# An antibody Fv against a recombinase catalytic domain

The binder covers a patch of helices and strands on a resolvase/invertase-type recombinase catalytic domain-containing protein. The surface is largely polar, with acidic and basic side chains close together and strand backbone available for hydrogen bonding.

Target: MRRKKKTIECIEYLSVSAPLDKVDRLEDKQSKYIHEYVKNKEYMIVGTERRHGFSQNDVDRQWHQIVDKIKKKQVDGVIVANMSVITDNLIDAFVKIAQVQAAGGIIVTVDDGRLAMQLRGF

Starting Fv: VH: QVQLVQSGAEVKKPGASVKVSCKAFGYTDDYYYIHWVRQAPGQGLEWVGWIYLLNGNTNYAQKFQGRVTMTRDTSISTAYMELSRLRSDDTAVYYCARQKVSSNRLDIWGQGTMVTVSS VL: DIQMTQSPSSVSASVGDRVTIACRASESIFMQLNWYQQRPGKAPQLLIYAASGLHSGVPSRFSGSGSGTDFTLTINSLQPEDFATYYCQQYYGKYRTFGGGTKLEIK

In silico complex, binder last:
Amino acid sequence: MRRKKKTIECIEYLSVSAPLDKVDRLEDKQSKYIHEYVKNKEYMIVGTERRHGFSQNDVDRQWHQIVDKIKKKQVDGVIVANMSVITDNLIDAFVKIAQVQAAGGIIVTVDDGRLAMQLRGF
Amino acid sequence: QVQLVQSGAEVKKPGASVKVSCKAFGYTDDYYYIHWVRQAPGQGLEWVGWIYLLNGNTNYAQKFQGRVTMTRDTSISTAYMELSRLRSDDTAVYYCARQKVSSNRLDIWGQGTMVTVSS
Amino acid sequence: DIQMTQSPSSVSASVGDRVTIACRASESIFMQLNWYQQRPGKAPQLLIYAASGLHSGVPSRFSGSGSGTDFTLTINSLQPEDFATYYCQQYYGKYRTFGGGTKLEIK
Repeated sequence: MRRKKKTIECIEYLSVSAPLDKVDRLEDKQSKYIHEYVKNKEYMIVGTERRHGFSQNDVDRQWHQIVDKIKKKQVDGVIVANMSVITDNLIDAFVKIAQVQAAGGIIVTVDDGRLAMQLRGF
Repeated sequence: QVQLVQSGAEVKKPGASVKVSCKAFGYTDDYYYIHWVRQAPGQGLEWVGWIYLLNGNTNYAQKFQGRVTMTRDTSISTAYMELSRLRSDDTAVYYCARQKVSSNRLDIWGQGTMVTVSS
Repeated sequence: DIQMTQSPSSVSASVGDRVTIACRASESIFMQLNWYQQRPGKAPQLLIYAASGLHSGVPSRFSGSGSGTDFTLTINSLQPEDFATYYCQQYYGKYRTFGGGTKLEIK
């Protein structure tokens, strides 16, 4: 179903590298950073997902779940602080961005704004 | 310490509107959602929607689209829910509950406001 | 909307018993489920978040498990204060939905 509203509904994804006793506070800080960015923009945060544990496999699993929501038209996109919270690997970052775009969604990083990657080169 | 205090009980006739308030105490910022959840006598919990205090964005359950309006006044840390065209089956206790932006849980609840709709 | 079905609707048990309450989602919700306790005449209170996370101050006799569509709340060694109604709630979809509740009564 096609939406006529200007509002773009997004999942925020939170991931911090921190000892377990500090993770909640730092995730709260990261969430506020994202929410401040979108405060007066067309984005509406309708859900929050966070890294489960510290493994890249956990992040990859969550990312696939977010992409599936986008394919199903349950949300329009995903917002992160920057791609480094998702992956250290530059190629993996581009793959993850492409997965969102191929599903028909948008991806926003607070540090870089709305991403519109071209497949011509890096 | 951190708490939500709701306005008092209301008695309304069918066709009228009701506006319930939910004032937050002990908060230092506006980075939270206020959810509204109702409970008819002897029944379960039913989600009505939420309002985001920072920017006023709302998300209403489909059942209430067109009849519910949620607003807020950040200067007094207060959220409001207005339900219009009341029917007898809108008789319920209406709760407000908080969700912080970094979580997905309703960790603080108001005391509830009884709304009775009768002819 | 994602429908949440709880079972049983009520259960009778004695202090010291172990009780298991089930919640089923109409579609996979991953682990995006909370449990709430409501004592008679009181507002609900958070017990479990993210299917298995124990909320601060909740006794360790409460535990949650499950993922996908099938979830359980387990109460070990029931205490008098545990006689209440329990609700599951999903947050996977845009709209939140609660289960119908399970009333836990003293035998």

Numbering runs sequentially along each chain and follows no antibody scheme. Nothing here has been made or assayed: structures and outcomes alike are computed.

At the start, heavy-chain CDR-H1 and CDR-H2 lie against the target helix carrying K32, H35, E36 and K39, while CDR-H3 reaches from that helix to the strand at T48 and R50. The light chain meets target E9, E49, Q65 and K69. Each design makes one substitution in the running best, initially this Fv.

## The target's T48 strand and H35 helix

After heavy-chain N104F, the binder is predicted to hold the target far more loosely than the running best does. The asparagine rests against target T48 and hydrogen-bonds to its backbone. Phenylalanine cannot make that bond and needs more room. Either could matter, but the variant has no reliable modelled pose to inspect. N104 stays.

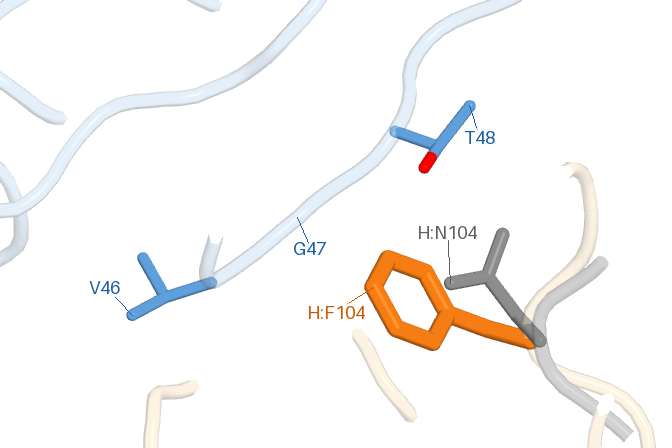
Heavy-chain N104F beside target V46, G47 and T48, with the old side chain gray, the new one orange and target residues blue. Here and below, any dashes link polar atoms that lie close in one sampled model; the text goes by what most predictions agree on, which may be fewer bonds.

With heavy-chain Y31V in place, predicted binding is much weaker. The tyrosine lies against target K32 and H35 and hydrogen-bonds to E36. Valine is short and has no polar group, so it probably cannot supply the reach or the bond. No convincing complex emerges, and Y31 stays.

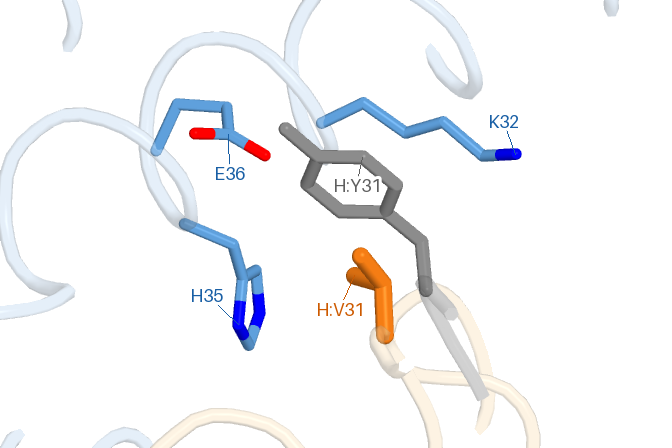
Heavy-chain Y31V with target K32, H35 and E36.

Here's my read on light-chain Q32Y: a large predicted loss in affinity. Glutamine hydrogen-bonds to target E49. Tyrosine can donate a hydrogen bond too, but its rigid ring puts the donor farther out and may crowd the site. The variant's placement is too uncertain to confirm this, and Q32 is kept.

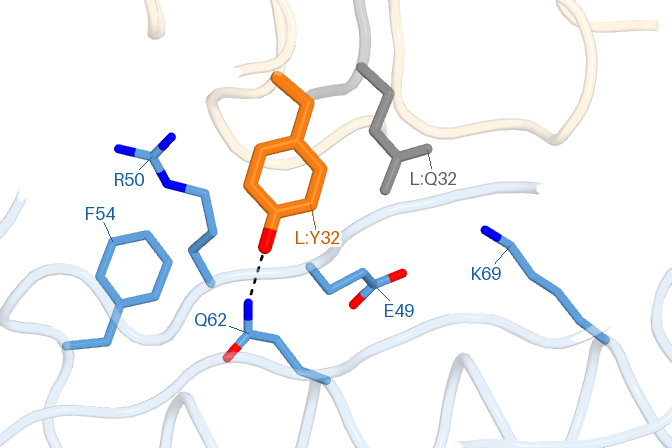
Light-chain Q32Y among target residues including E49, R50 and K69.

The model estimates that heavy-chain Y31S sharply diminishes binding. Serine retains a hydroxyl, but presumably too close to the backbone to reach target E36, and it has no ring to lay against K32 and H35. The binder finds no dependable pose, and the substitution is dropped.

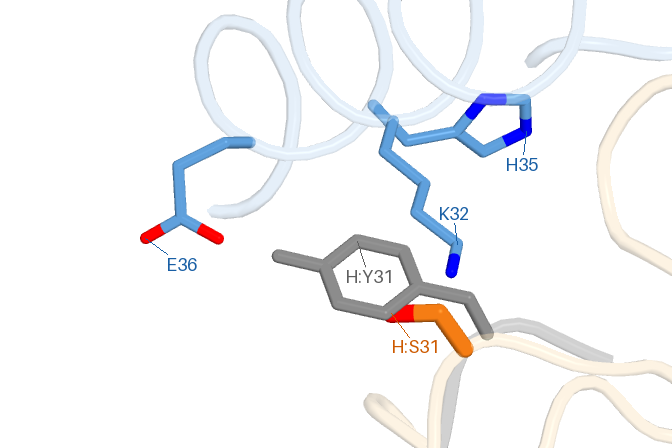
Heavy-chain Y31S with target K32, H35 and E36.

When heavy-chain Y31R is introduced into the running best, computed binding is greatly weakened. Arginine has length and could in principle pair with target E36, but it also brings positive charge next to K32, where the tyrosine ring sits. That explanation is an inference, since the bound geometry is unresolved. Y31 again stays.

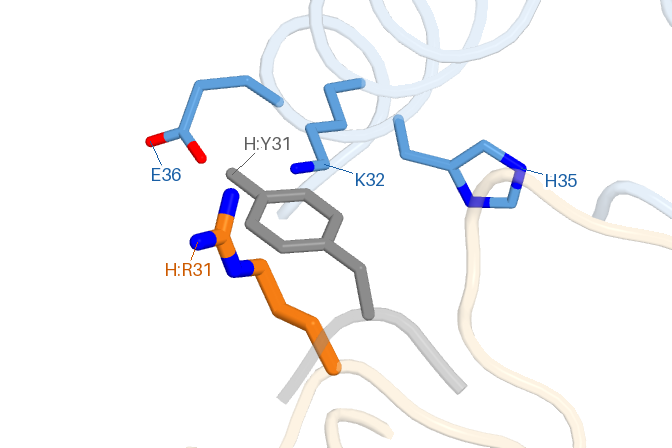
Heavy-chain Y31R with target K32, H35 and E36.

## Along the helix from D28 to E36

Should the binder carry heavy-chain S102T, its affinity is expected to hold steady. Threonine preserves serine's packing and hydrogen bond with target D28 and the backbone bond to R50, and adds contact with L14.

Elsewhere, heavy-chain R105 moves away from the like charge of target R50, but heavy-chain V101 loses its backbone bond to target S31. Light-chain Y92 trades a bond to target K69 for one to D68, and light-chain K94 gains a backbone bond to target Q74. These shifts seem to cancel, and S102 is retained.

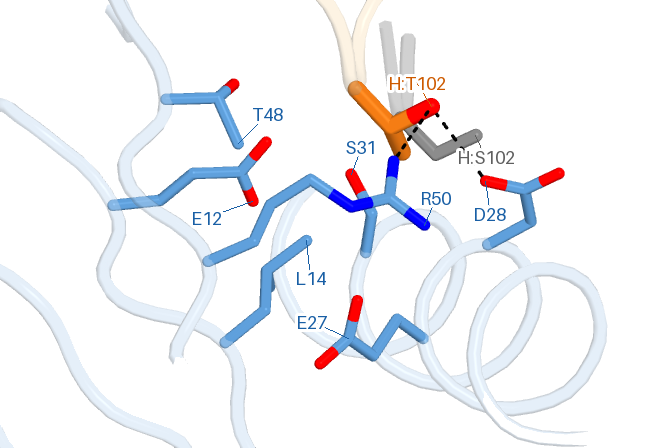
Heavy-chain S102T among target residues including L14, D28 and R50.

After heavy-chain V101E, the predicted hold on the target is far looser. Valine sits against target H35 while its backbone bonds to S31 and T48. Glutamate would put a charge into this close contact, near acidic target E12 and D28, so repulsion and the cost of shedding water are plausible causes. The variant has no trustworthy pose of its own and is set aside.

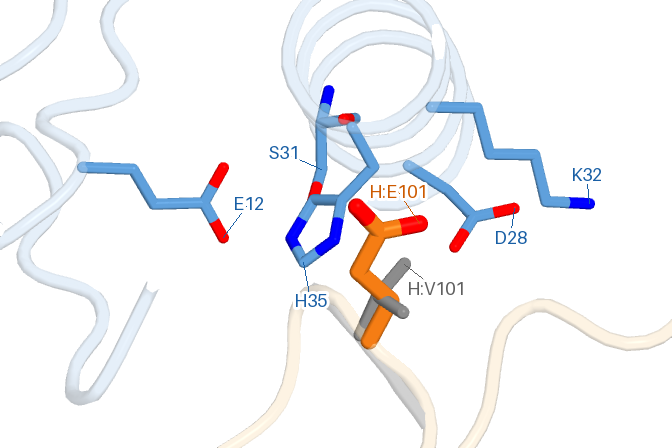
Heavy-chain V101E laid onto the earlier design's pose, with target E12, D28, S31, K32 and H35.

With heavy-chain Y31H in place, modelled binding is about the same as for the running best. Histidine keeps the hydrogen bond to target E36 and lies against K32 and E36, though no longer H35. The hydrogen bond to target H35 passes from heavy-chain Y52 to Y33. Set beside valine, serine and arginine, this suggests that the position suits a flat ring with a hydrogen-bond donor. Y31 remains.

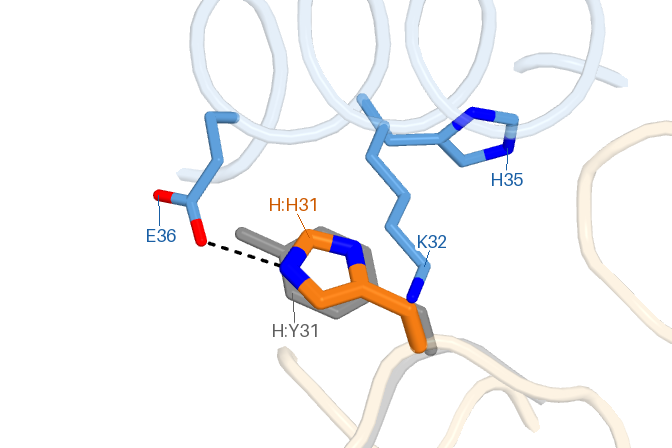
Heavy-chain Y31H with target K32, H35 and E36.

## The light chain against Q65, K69 and E49

My read on light-chain Y92R: expect a large loss in affinity. Tyrosine leans on target K69 and bonds to it through its backbone. Arginine has the same backbone, but replaces a ring against the lysine with another positive charge. Repulsion is a likely cause, though the complex cannot be placed with confidence. Y92 stays.

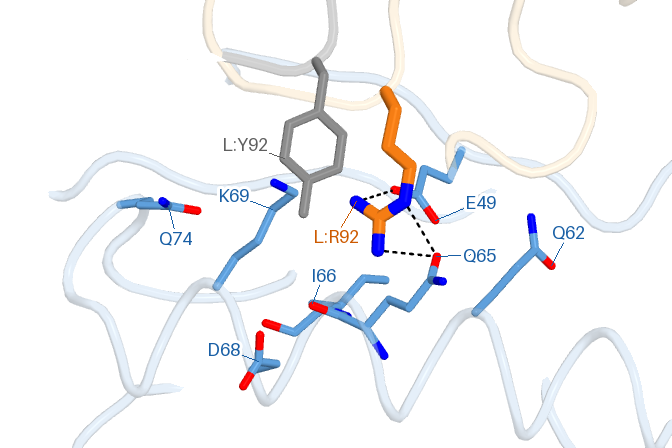
Light-chain Y92R among target residues including Q65, D68, K69 and Q74.

The model estimates that light-chain F30S boosts binding. Phenylalanine only rests against target Q65, whereas serine hydrogen-bonds to it. Light-chain E27 also gains a hydrogen bond to target Q74, light-chain Y92 touches that same residue, and heavy-chain L54 meets target H35. A small hydroxyl may suit the glutamine better and let the Fv settle differently. This design becomes the running best.

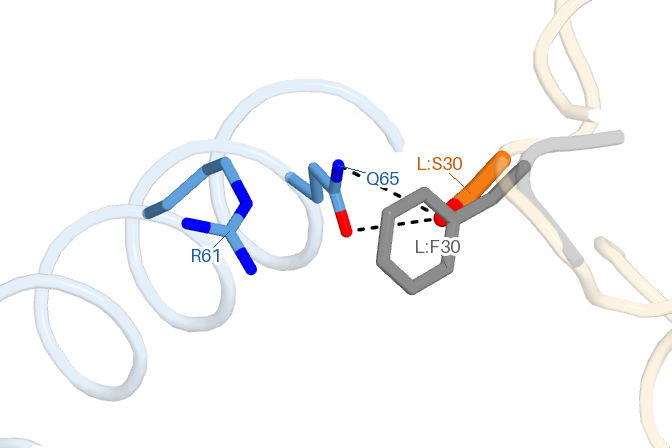
Light-chain F30S with target R61 and Q65.

When light-chain Q32N is added, predicted binding is essentially unchanged. In the running best, glutamine hydrogen-bonds to target E49 and K69, while the shorter asparagine hardly reaches either. The bond from light-chain E27 to target Q74 also disappears. The contacts don't explain why this costs so little. Q32 is kept.

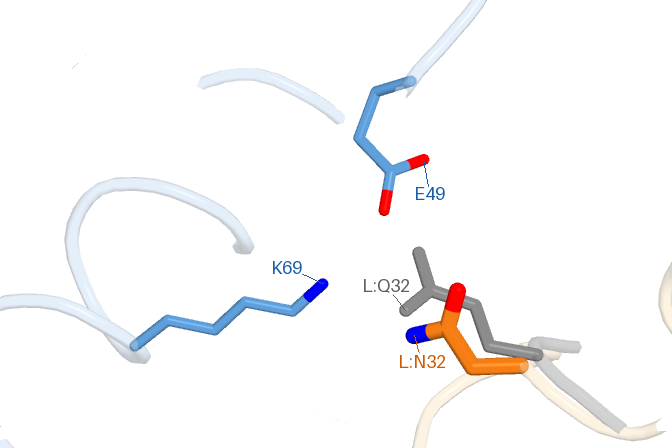
Light-chain Q32N with target E49 and K69.

## The heavy chain around H35

Should the binder carry heavy-chain Y52L, its affinity is predicted to rise. Tyrosine touches target H35 and hydrogen-bonds to it. Leucine keeps the packing, and heavy-chain Y33 takes over the bond, giving up one to the backbone of target I45. Heavy-chain Y31 and W50 lose contact with target H35 and V46, respectively.

Perhaps this division of labour fits the histidine better, although the contacts alone don't clearly account for the gain. Y52L joins light-chain F30S in the running best.

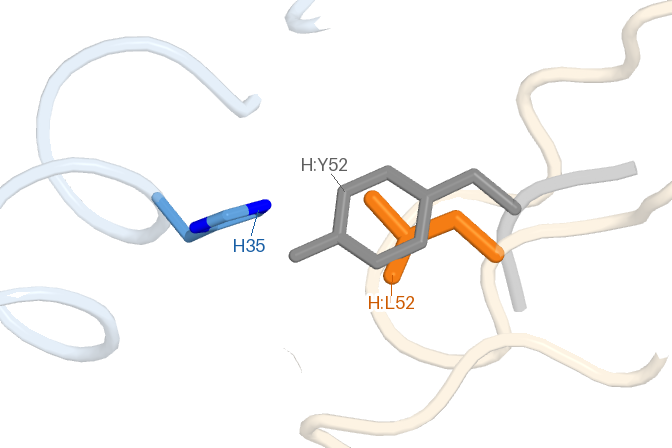
Heavy-chain Y52L with target H35.

After heavy-chain V101T, the binder is computed to hold on about as tightly as the running best does. Threonine has valine's branched shape, keeps the contact with target H35 and the backbone bond to T48, and bonds to S31 through its side chain.

Heavy-chain K100 gains a salt bridge to target D28. Around target H35, heavy-chain Y31 regains contact, while Y33 loses its bond and L52 its packing. The exchange looks even, and V101 stays.

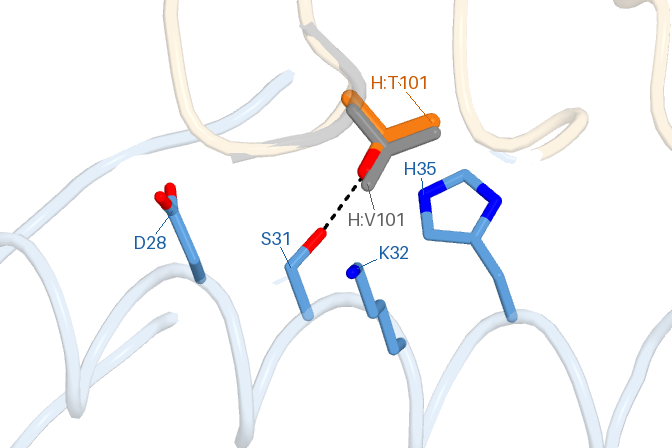
Heavy-chain V101T with target D28, S31, K32 and H35.

## CDR-H3 between R50 and D28

With heavy-chain N104D in place, expected binding is about the same. The bond to target T48's backbone gives way to a salt bridge with R50, and heavy-chain S102 regains a backbone bond to that arginine. Unlike phenylalanine, aspartate stays small and polar, which may be why it is tolerated. N104 is retained.

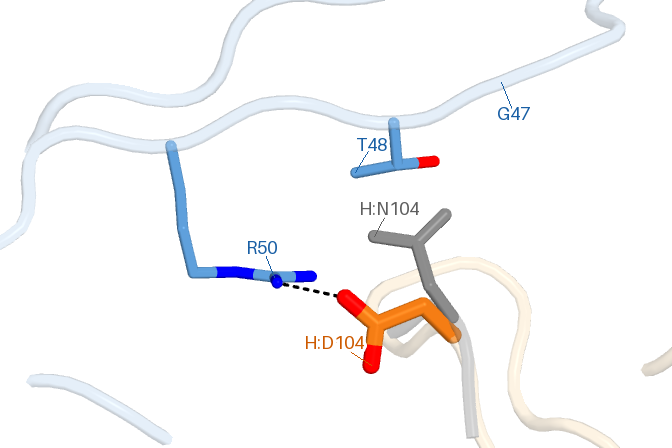
Heavy-chain N104D with target G47, T48 and R50.

My read on heavy-chain S102N: a predicted loss in affinity. Serine hydrogen-bonds to target D28. Asparagine still touches D28 but bonds instead to the backbone of D24, while its own backbone bonds to target R50. Since threonine keeps the D28 bond and is tolerated, a short hydroxyl side chain probably fits best here. S102 stays.

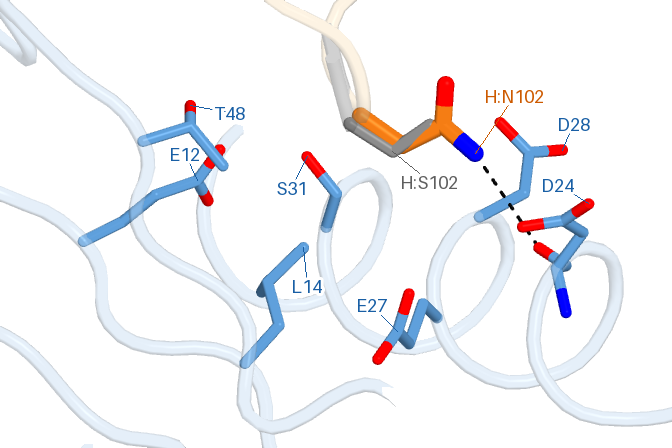
Heavy-chain S102N among target residues including D24, D28 and S31.

## The whole interface

The best design overall carries light-chain F30S and heavy-chain Y52L. It is predicted to bind far better than the starting Fv, with a confidently modelled interface.

Final Fv: VH: QVQLVQSGAEVKKPGASVKVSCKAFGYTDDYYYIHWVRQAPGQGLEWVGWILLLNGNTNYAQKFQGRVTMTRDTSISTAYMELSRLRSDDTAVYYCARQKVSSNRLDIWGQGTMVTVSS VL: DIQMTQSPSSVSASVGDRVTIACRASESISMQLNWYQQRPGKAPQLLIYAASGLHSGVPSRFSGSGSGTDFTLTINSLQPEDFATYYCQQYYGKYRTFGGGTKLEIK

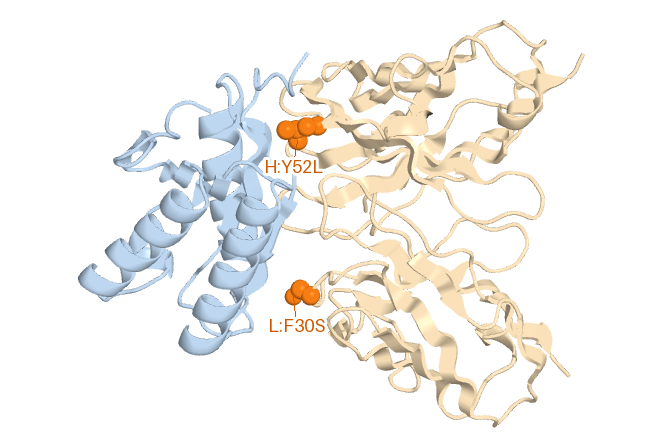
The final complex, with the target pale blue, the binder pale orange, and light-chain S30 and heavy-chain L52 as orange spheres.

On the heavy chain, the predictions favor a hydrogen-bonding ring at 31, tyrosine or histidine, against target K32 and E36. Target H35 is well served by leucine at heavy-chain 52, with Y33 supplying the hydrogen bond. CDR-H3 does best with compact side chains: valine or threonine at 101, serine or threonine at 102 for target D28, and asparagine or aspartate at 104 for the strand around target T48 and R50.

On the light chain, they favor serine over phenylalanine at 30 beside target Q65, an amide at 32 near target E49, and tyrosine at 92 against target K69.

They argue against bulky rings at heavy-chain 104 and light-chain 32, small side chains at heavy-chain 31, and asparagine at heavy-chain 102. They also disfavor adding a charge beside a like charge on the target, as with arginine at heavy-chain 31 or light-chain 92, or glutamate at heavy-chain 101.